Mutations in a minibinder against RimM

The target was RimM, a ribosome maturation factor from Gammaproteobacteria. All structures and all effects on binding were computed, not measured.

Target sequence: MTYQDDEFILVGNLGRPIGLKGSLKLNSFTRPVDNIKKYSSFFFKKEDSFVSLDLAKITKSGKNLIIFIKDCGSLEMAESIYKGKEIYILRSDIPRQKNKFFWNDLIGLEVIIKSSQKSLGHVDSLMETGSNDVLVIKKSGKEDILIPFIMNQVVIEVTEKSIFIDWEE

Starting binder, 83 residues: QAEAFRRSQYSPEEAVGLRFRAMVRLVRSGRRRQFLYLIEAFGADTAPQLLDYLSEQPDEDDREVRREIRREVLPYYRALLAQ

Here is the predicted structure of the unmutated complex.
Amino acid sequence: MTYQDDEFILVGNLGRPIGLKGSLKLNSFTRPVDNIKKYSSFFFKKEDSFVSLDLAKITKSGKNLIIFIKDCGSLEMAESIYKGKEIYILRSDIPRQKNKFFWNDLIGLEVIIKSSQKSLGHVDSLMETGSNDVLVIKKSGKEDILIPFIMNQVVIEVTEKSIFIDWEE
Amino acid sequence: QAEAFRRSQYSPEEAVGLRFRAMVRLVRSGRRRQFLYLIEAFGADTAPQLLDYLSEQPDEDDREVRREIRREVLPYYRALLAQ
């Protein structure tokens, strides 16, 4: 069975091998970083296809997450096959929550002031904060605009192509 | 809120610079509520940090900005500290 590429969500990458028995450092993109441990079905890309990663376990050692792959038992195998690979989960494995959006789903969307229907540009990136993330909006020839992602106060509606906001230019 | 699968595109210095430039523009344009939304997002200590940043490189244009920040932010800052 072949999944569509948009069904896979990037959640981390495999770092350097740890020790001689094939375990690797796990660099998690989840926030908190330990949330990656909640998932059990991981994938990586091999020759333009997503291949299941046969997880044995994920452990924590100090500040590091360490991943053990069931059929990866040597330093050589970790280095040649796994080091540097980006790892993914299925979008369907993420609990659905109303008004929750992935960063990757927001990047590229056009940001429109609801009252005037004027476009401020597109979401280029986000800045992580301790509370609400902040959208970085770019438009050619204009200074970057920062929009806090606060649903129902600043952000009124998110569609497939656009973010409508209550904001003054 | 945006979901927690993310990685930073900015060094700490780049992020701070972007933040402060955007906030100064809001103050200069009289966008008080929008400025306060960014304070809430970045944290209450952002306003004194911005004031420190502006006083390290004093410019005549920045005097008005510093005065406006103190006028617009100090009442809310005091309210935050009282909680």

The site had two main parts. The binder's N-terminal loop lay against a hydrophobic patch including target Ile9, Val11, Phe102 and Trp103. Its first two helices covered target Met127, Val136 and Leu146 and reached the acidic tail at Glu168. Each design mutated the baseline, meaning the best binder so far.

Design 1. With Q1W and Q34F, the binder was predicted to be a far looser partner and was not kept. No reliable pose emerged. Binder Gln1 had only grazed the target, whereas Gln34, in helix 2, had rested against target Trp167 and hydrogen-bonded to the Glu168 backbone. Phenylalanine has no polar group for such a bond, though either bulky ring could have been responsible.

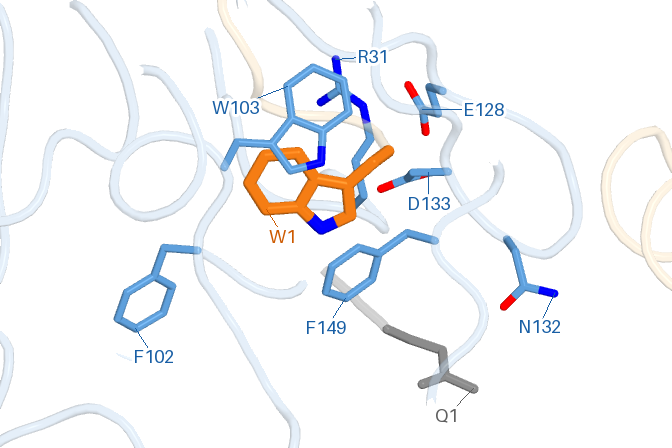
Q1W overlaid on the baseline pose near target Phe102, Trp103 and Phe149, with the old side chain gray, the new one orange and target residues blue. Here and below, any dashes link polar atoms that lie close in one sampled model; some don't hold up in repeat predictions, and the text doesn't count them.

Design 2. Y37D and E40Q, both in helix 2, outperformed the baseline in predicted binding and were carried forward. Binder Tyr37 had packed against target Ile150 and Val154; Asp37 kept Val154 and hydrogen-bonded to Gln153. Binder Gln40 retained a backbone bond to target Ser131, packed against Ile150 and also bonded to Gln153. The amide of Gln153 can donate and accept hydrogen bonds, which plausibly suited this pair.

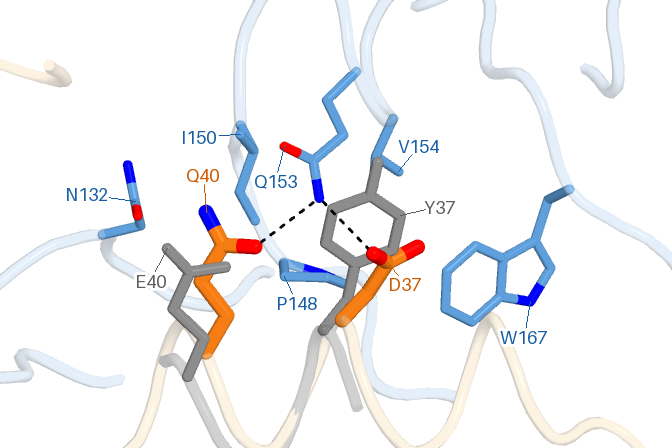
Y37D and E40Q with target Ile150, Gln153 and Val154.

Design 3. Against the baseline, the F5L and F42M variant ranked far lower for predicted binding and was dropped. Its placement was uncertain. Both mutations removed aromatic rings from binder loops: Phe5 had sat among target Ile9, Val11, Thr30, Ile94 and Phe102, and Phe42 against Met127, Thr129, Val134 and Leu146. Poorer filling of either patch could explain the loss.

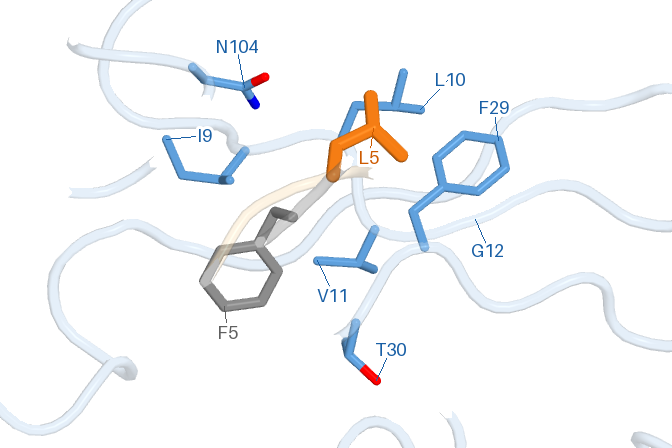
F5L overlaid on the baseline pose near target Ile9, Val11 and Thr30.

Design 4. After E3F and L18M, the modelled complex stayed about as strong, and the baseline stood. In the binder's N-terminal loop, Phe3 kept the backbone bonds to target Phe101 and Trp103 and the contact with Phe102, adding Lys100. In helix 1, Met18 retained target Met127 and Val136 but lost Asp144 and Leu146. The changes may have been minor or offsetting.

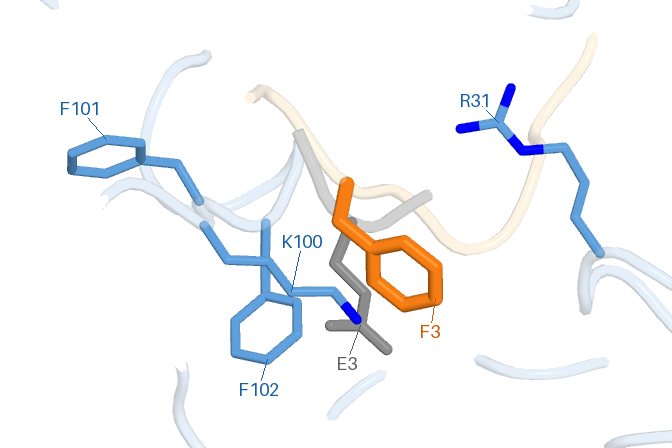
E3F with target Lys100, Phe101 and Phe102.

Design 5. A2I and A22K made the binder a looser predicted partner and were discarded. Near the N-terminus, binder Ile2 extended alanine's contact with target Phe149 to Phe102, Trp103 and Leu106. In helix 1, Lys22 kept target Leu146 and added a salt bridge to Glu143 and a bond to the Asp144 backbone. However, binder Arg25 lost its packing and hydrogen bond with those same acidic residues, suggesting that the two positive side chains competed.

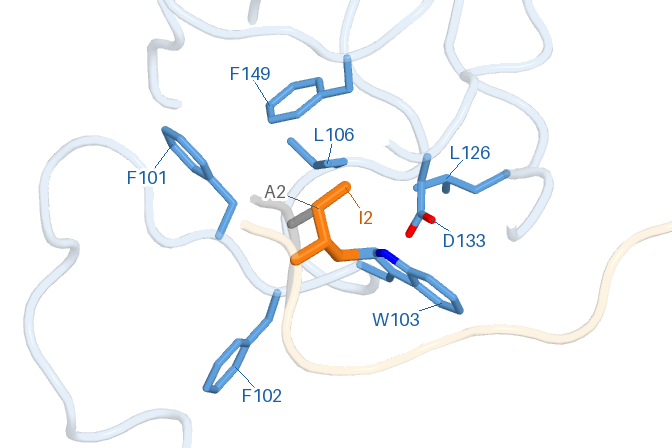
A2I with target Phe102, Trp103, Leu106 and Phe149.

Design 6. A4Y and R6V roughly matched the baseline in predicted binding and were not adopted. These N-terminal loop positions kept their backbone bonds to target Arg31 and Phe29, respectively. Binder Tyr4 lost contact with target Trp103, while Val6 kept it and added Arg31. Main-chain pairing may explain why such different side chains were tolerated.

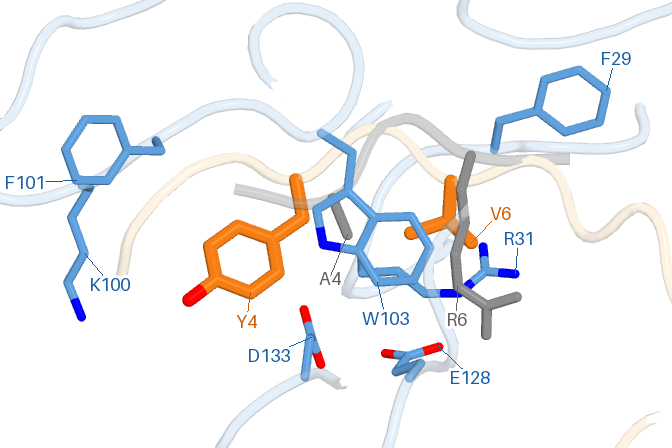
A4Y and R6V with target Phe29, Arg31 and Trp103.

Design 7. The Q1E and E3T variant ranked about level for predicted binding, leaving the baseline in place. The binder's first residue remained peripheral. Its Thr3 lost the backbone bonds to target Phe101 and Trp103 and the packing against Phe102. The contacts did not explain why this cost so little.

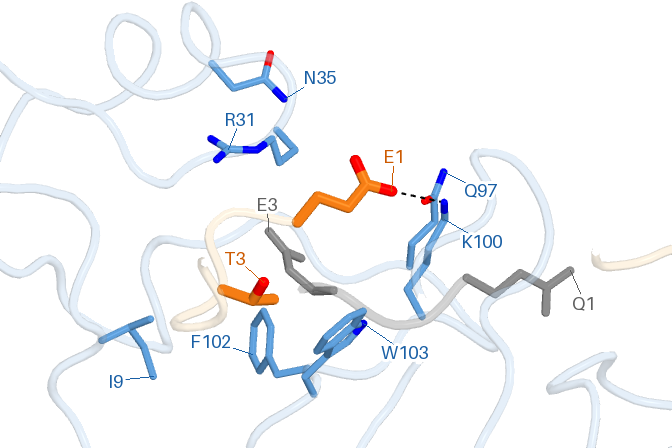
E3T and Q1E near target Arg31, Lys100, Phe102 and Trp103, with the old binder overlaid on the new pose.

Design 8. With R7N and R31Y, the modelled complex weakened sharply, and neither was kept. The binder had no dependable pose. Its Arg7, in the N-terminal loop, had lain against target Phe29. Its Arg31, just before helix 2, had formed a salt bridge with target Glu168 and bonded to the Glu169 backbone. Removing positive charge beside this acidic tail was a plausible cause, although not tested alone.

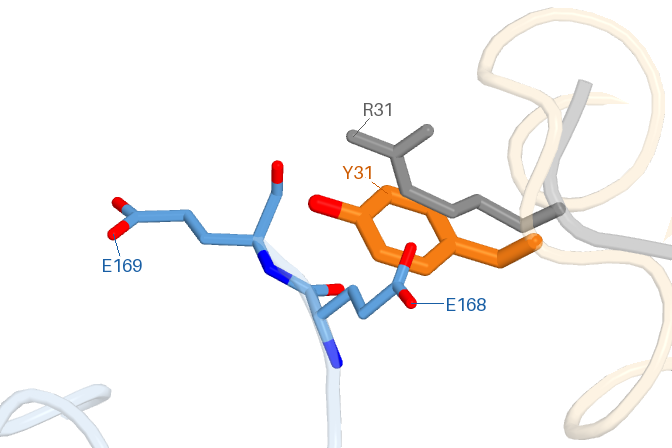
R31Y overlaid on the baseline pose near target Glu168 and Glu169.

Design 9. Given E3M and A4K, the target was expected to hold the binder more loosely, so the baseline remained. Binder Met3 still touched target Phe102, but the N-terminal loop lost its backbone bonds to target Phe101, Trp103 and Arg31, and Lys4 only brushed Trp103. Binder Ala41 also lost its bond to target Ser131. Since design 7 tolerated losing the bonds at position 3, the additional losses may have mattered more.

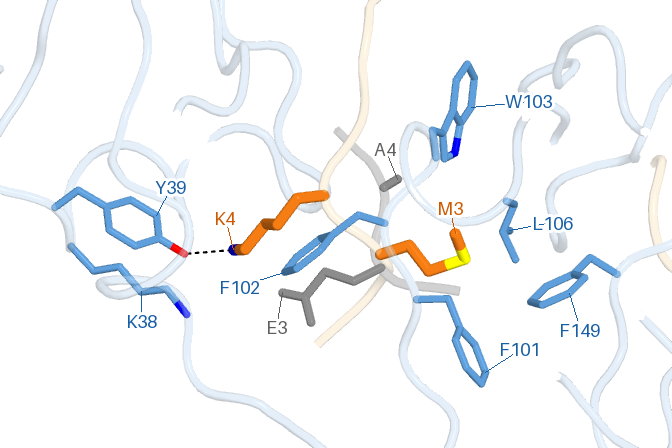
E3M and A4K with target Phe101, Phe102 and Trp103.

Design 10. Q9L and F42H fell far short of the baseline in predicted binding and were set aside. No trustworthy complex was obtained. Binder Gln9, in the N-terminal loop, had no consistent target contact to lose. Suspicion therefore fell on His42, which put a polar ring where phenylalanine had met target Met127, Val134 and Leu146.

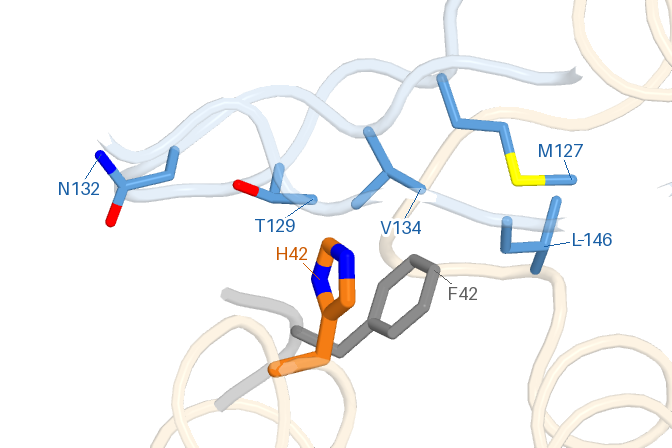
F42H overlaid on the baseline pose near target Met127, Val134 and Leu146.

Design 11. Compared with the baseline, Q1P and R7P ranked about equally for predicted binding and were not retained. Binder Pro1 skimmed the target much as glutamine had, and Pro7 preserved the contact with target Phe29. Position 7 apparently needed no positive charge, pointing toward R31Y as the likelier problem in design 8.

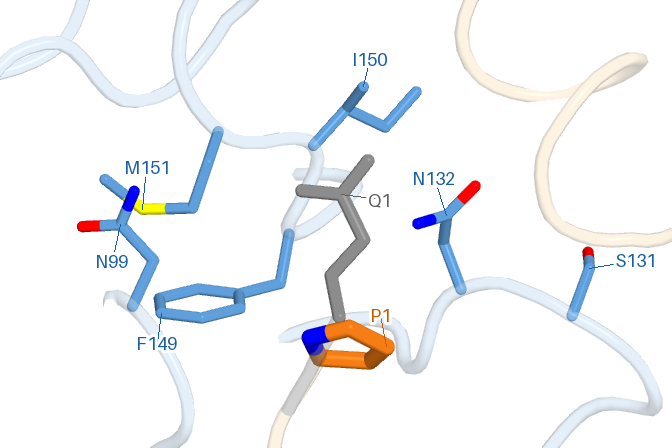
Q1P with target Ser131, Asn132 and Phe149.

Design 12. R6E and F42H greatly weakened the modelled complex and were dropped. The pose was unresolved. Binder Arg6 had packed against target Trp103, where a carboxylate would be less suitable than arginine or valine. His42 had now appeared in two large losses, but always with another mutation.

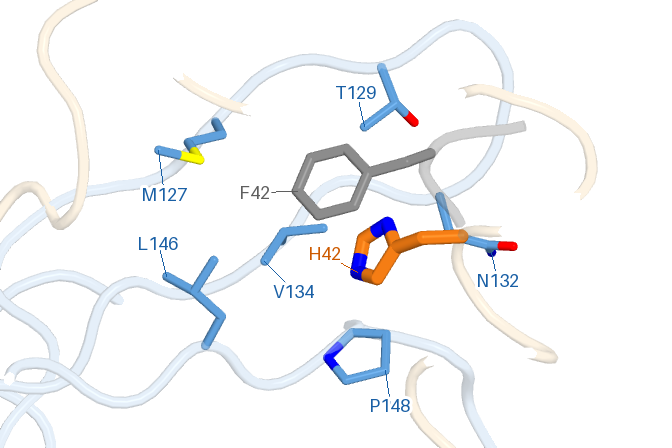
F42H overlaid on the baseline pose near target Met127, Thr129, Val134 and Leu146.

Design 13. With Q1N and A2V, the binder was predicted to be an essentially unchanged partner, and the baseline held. Binder Asn1 gained a backbone bond to target Phe101 and contact with Met151, while Val2 reached Trp103 and Leu106 as well as Phe149. Binder Gln40 lost its bond to target Ser131. As in design 5, extra hydrophobic contact at position 2 came with no net gain.

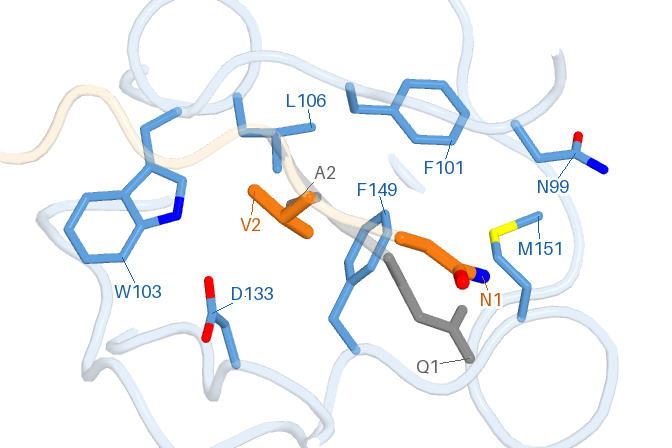
A2V and Q1N with target Phe101, Trp103, Leu106, Phe149 and Met151.

Design 14. R19L and Q34D surpassed the baseline in predicted binding and replaced it. In helix 1, binder Arg19 had scarcely reached target Met127 and Leu146; Leu19 packed against both, plus Thr129 and Val134. Binder Asp34 preserved glutamine's contacts with target Trp167 and Glu168, although it brought like charges together. Binder Gln40 and Ala41 gained backbone bonds to target Asn132. Leucine's fit to the hydrophobic patch seemed the likelier benefit.

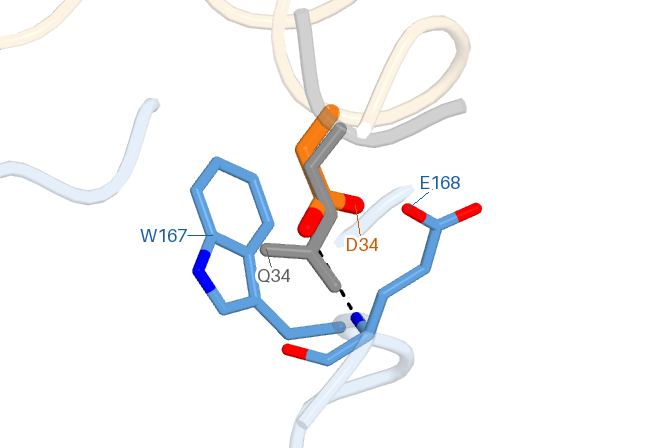
Q34D with target Trp167 and Glu168.

Design 15. The R6E and L38P variant ranked far below the new baseline for predicted binding and was discarded. It could not be placed reliably. Binder Arg6 had contacted target Trp103 and Ile107, and Leu38 had contacted Pro148. Proline could have disrupted helix 2, but Glu6 had also featured in an earlier large loss.

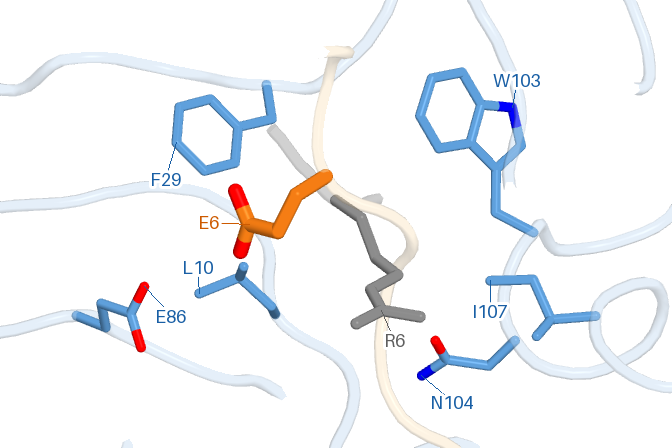
R6E overlaid on the baseline pose near target Phe29, Trp103 and Ile107.

Design 16. Following A2P and F42Y, the modelled complex was much weaker, and the baseline stayed. Binder Pro2 kept alanine's contacts and added target Phe101 and Leu106, but Gln1 lost its bonds to target Phe101 and Met151. Binder position 42, by now only lightly touching target Thr129 to Ser131, did the same as tyrosine. These modest changes did not account for so large a drop.

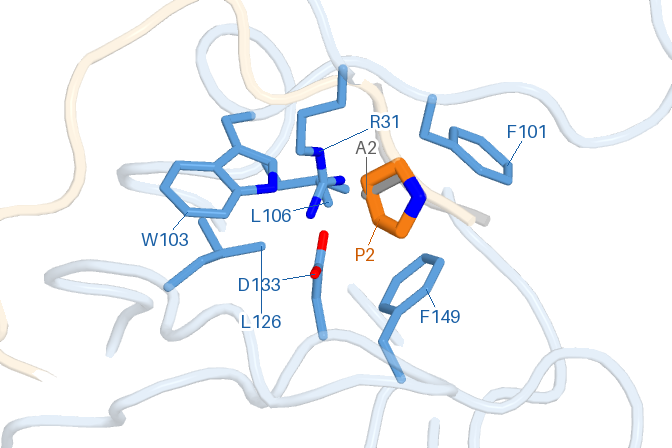
A2P with target Phe101, Leu106, Asp133 and Phe149.

Design 17. L18I and R32D left the binder about as tight a predicted partner and were not adopted. In helix 1, binder Ile18 packed against target Met127 and Leu146, which leucine had only grazed in this baseline. Position 32, at the start of helix 2, remained marginal to target Glu168, perhaps explaining why charge reversal was tolerated.

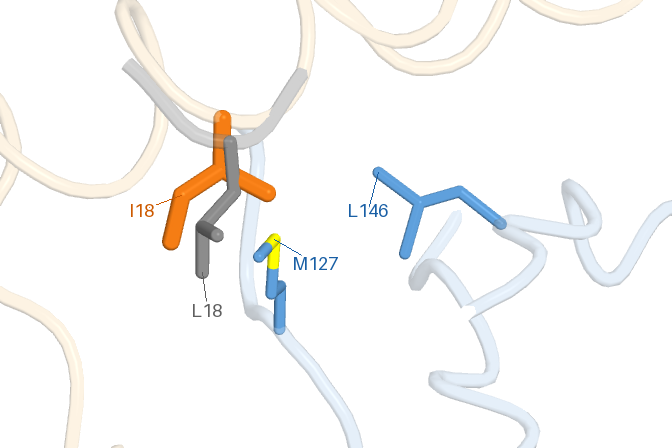
L18I with target Met127 and Leu146.

Design 18. D34N and F42M outperformed the baseline in predicted binding and were kept. Binder Asn34 preserved the contacts with target Trp167 and Glu168 while removing the like-charge pairing, a plausible source of the gain. Binder Met42 hardly touched the target. F42M had accompanied a large loss in design 3, so either F5L was responsible there, or Phe42 mattered less once Leu19 had reached its patch.

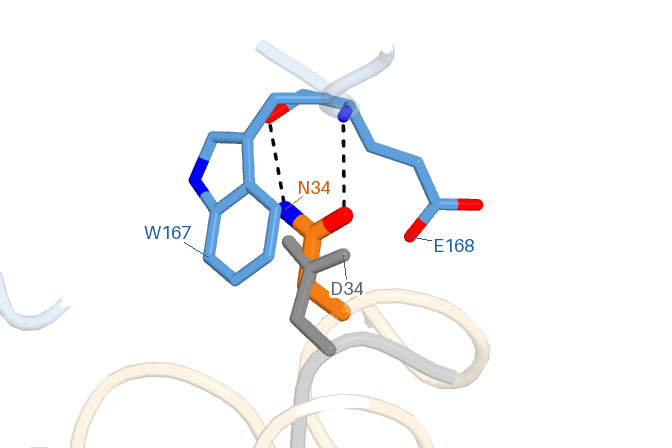
D34N with target Trp167 and Glu168.

Design 18 was the best overall, predicted to bind far better than the start, with a confidently modelled interface. It carried R19L, Q34N, Y37D, E40Q and F42M.

Final binder: QAEAFRRSQYSPEEAVGLLFRAMVRLVRSGRRRNFLDLIQAMGADTAPQLLDYLSEQPDEDDREVRREIRREVLPYYRALLAQ

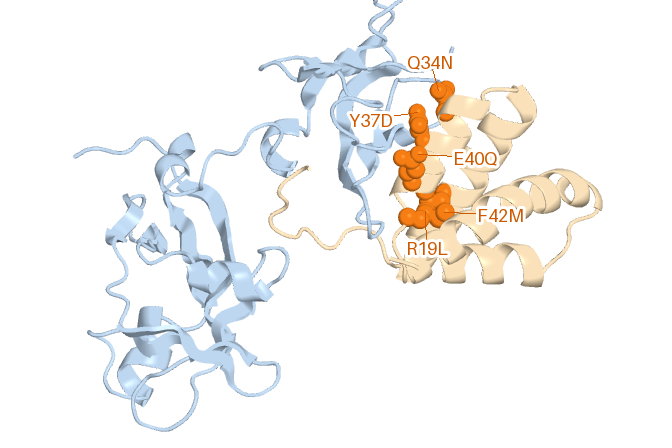
The final complex, with the target pale blue, the binder pale orange and side chains differing from the start as orange spheres.

For this target, the predictions favored two hydrophobic anchors, although mutations came in pairs and individual roles remain inferred. One was binder Phe5, set among target Ile9, Val11, Ile94 and Phe102 and flanked by backbone hydrogen bonds. The other was the face of helix 1, with aliphatic residues at 18 and 19 against target Met127 and a small one at 22 against Leu146.

Around these anchors, the predictions favored binder Arg25 near target Glu143, Arg31 near the acidic tail, and a small neutral amide at 34 bonding to the Glu168 backbone. They also favored binder Asp37 and Gln40 paired with target Gln153, Leu38 against Pro148, and backbone bonds from binder residues 40 and 41 to the target's Thr129 to Asn132 loop.

Binder positions 1, 3, 7 and 32 tolerated varied side chains. Designs with weaker predicted binding suggested avoiding a smaller residue at 5, glutamate at 6, lysine at 4 or 22, aromatics at 31 or 34, proline at 2 or 38, and histidine or tyrosine at 42.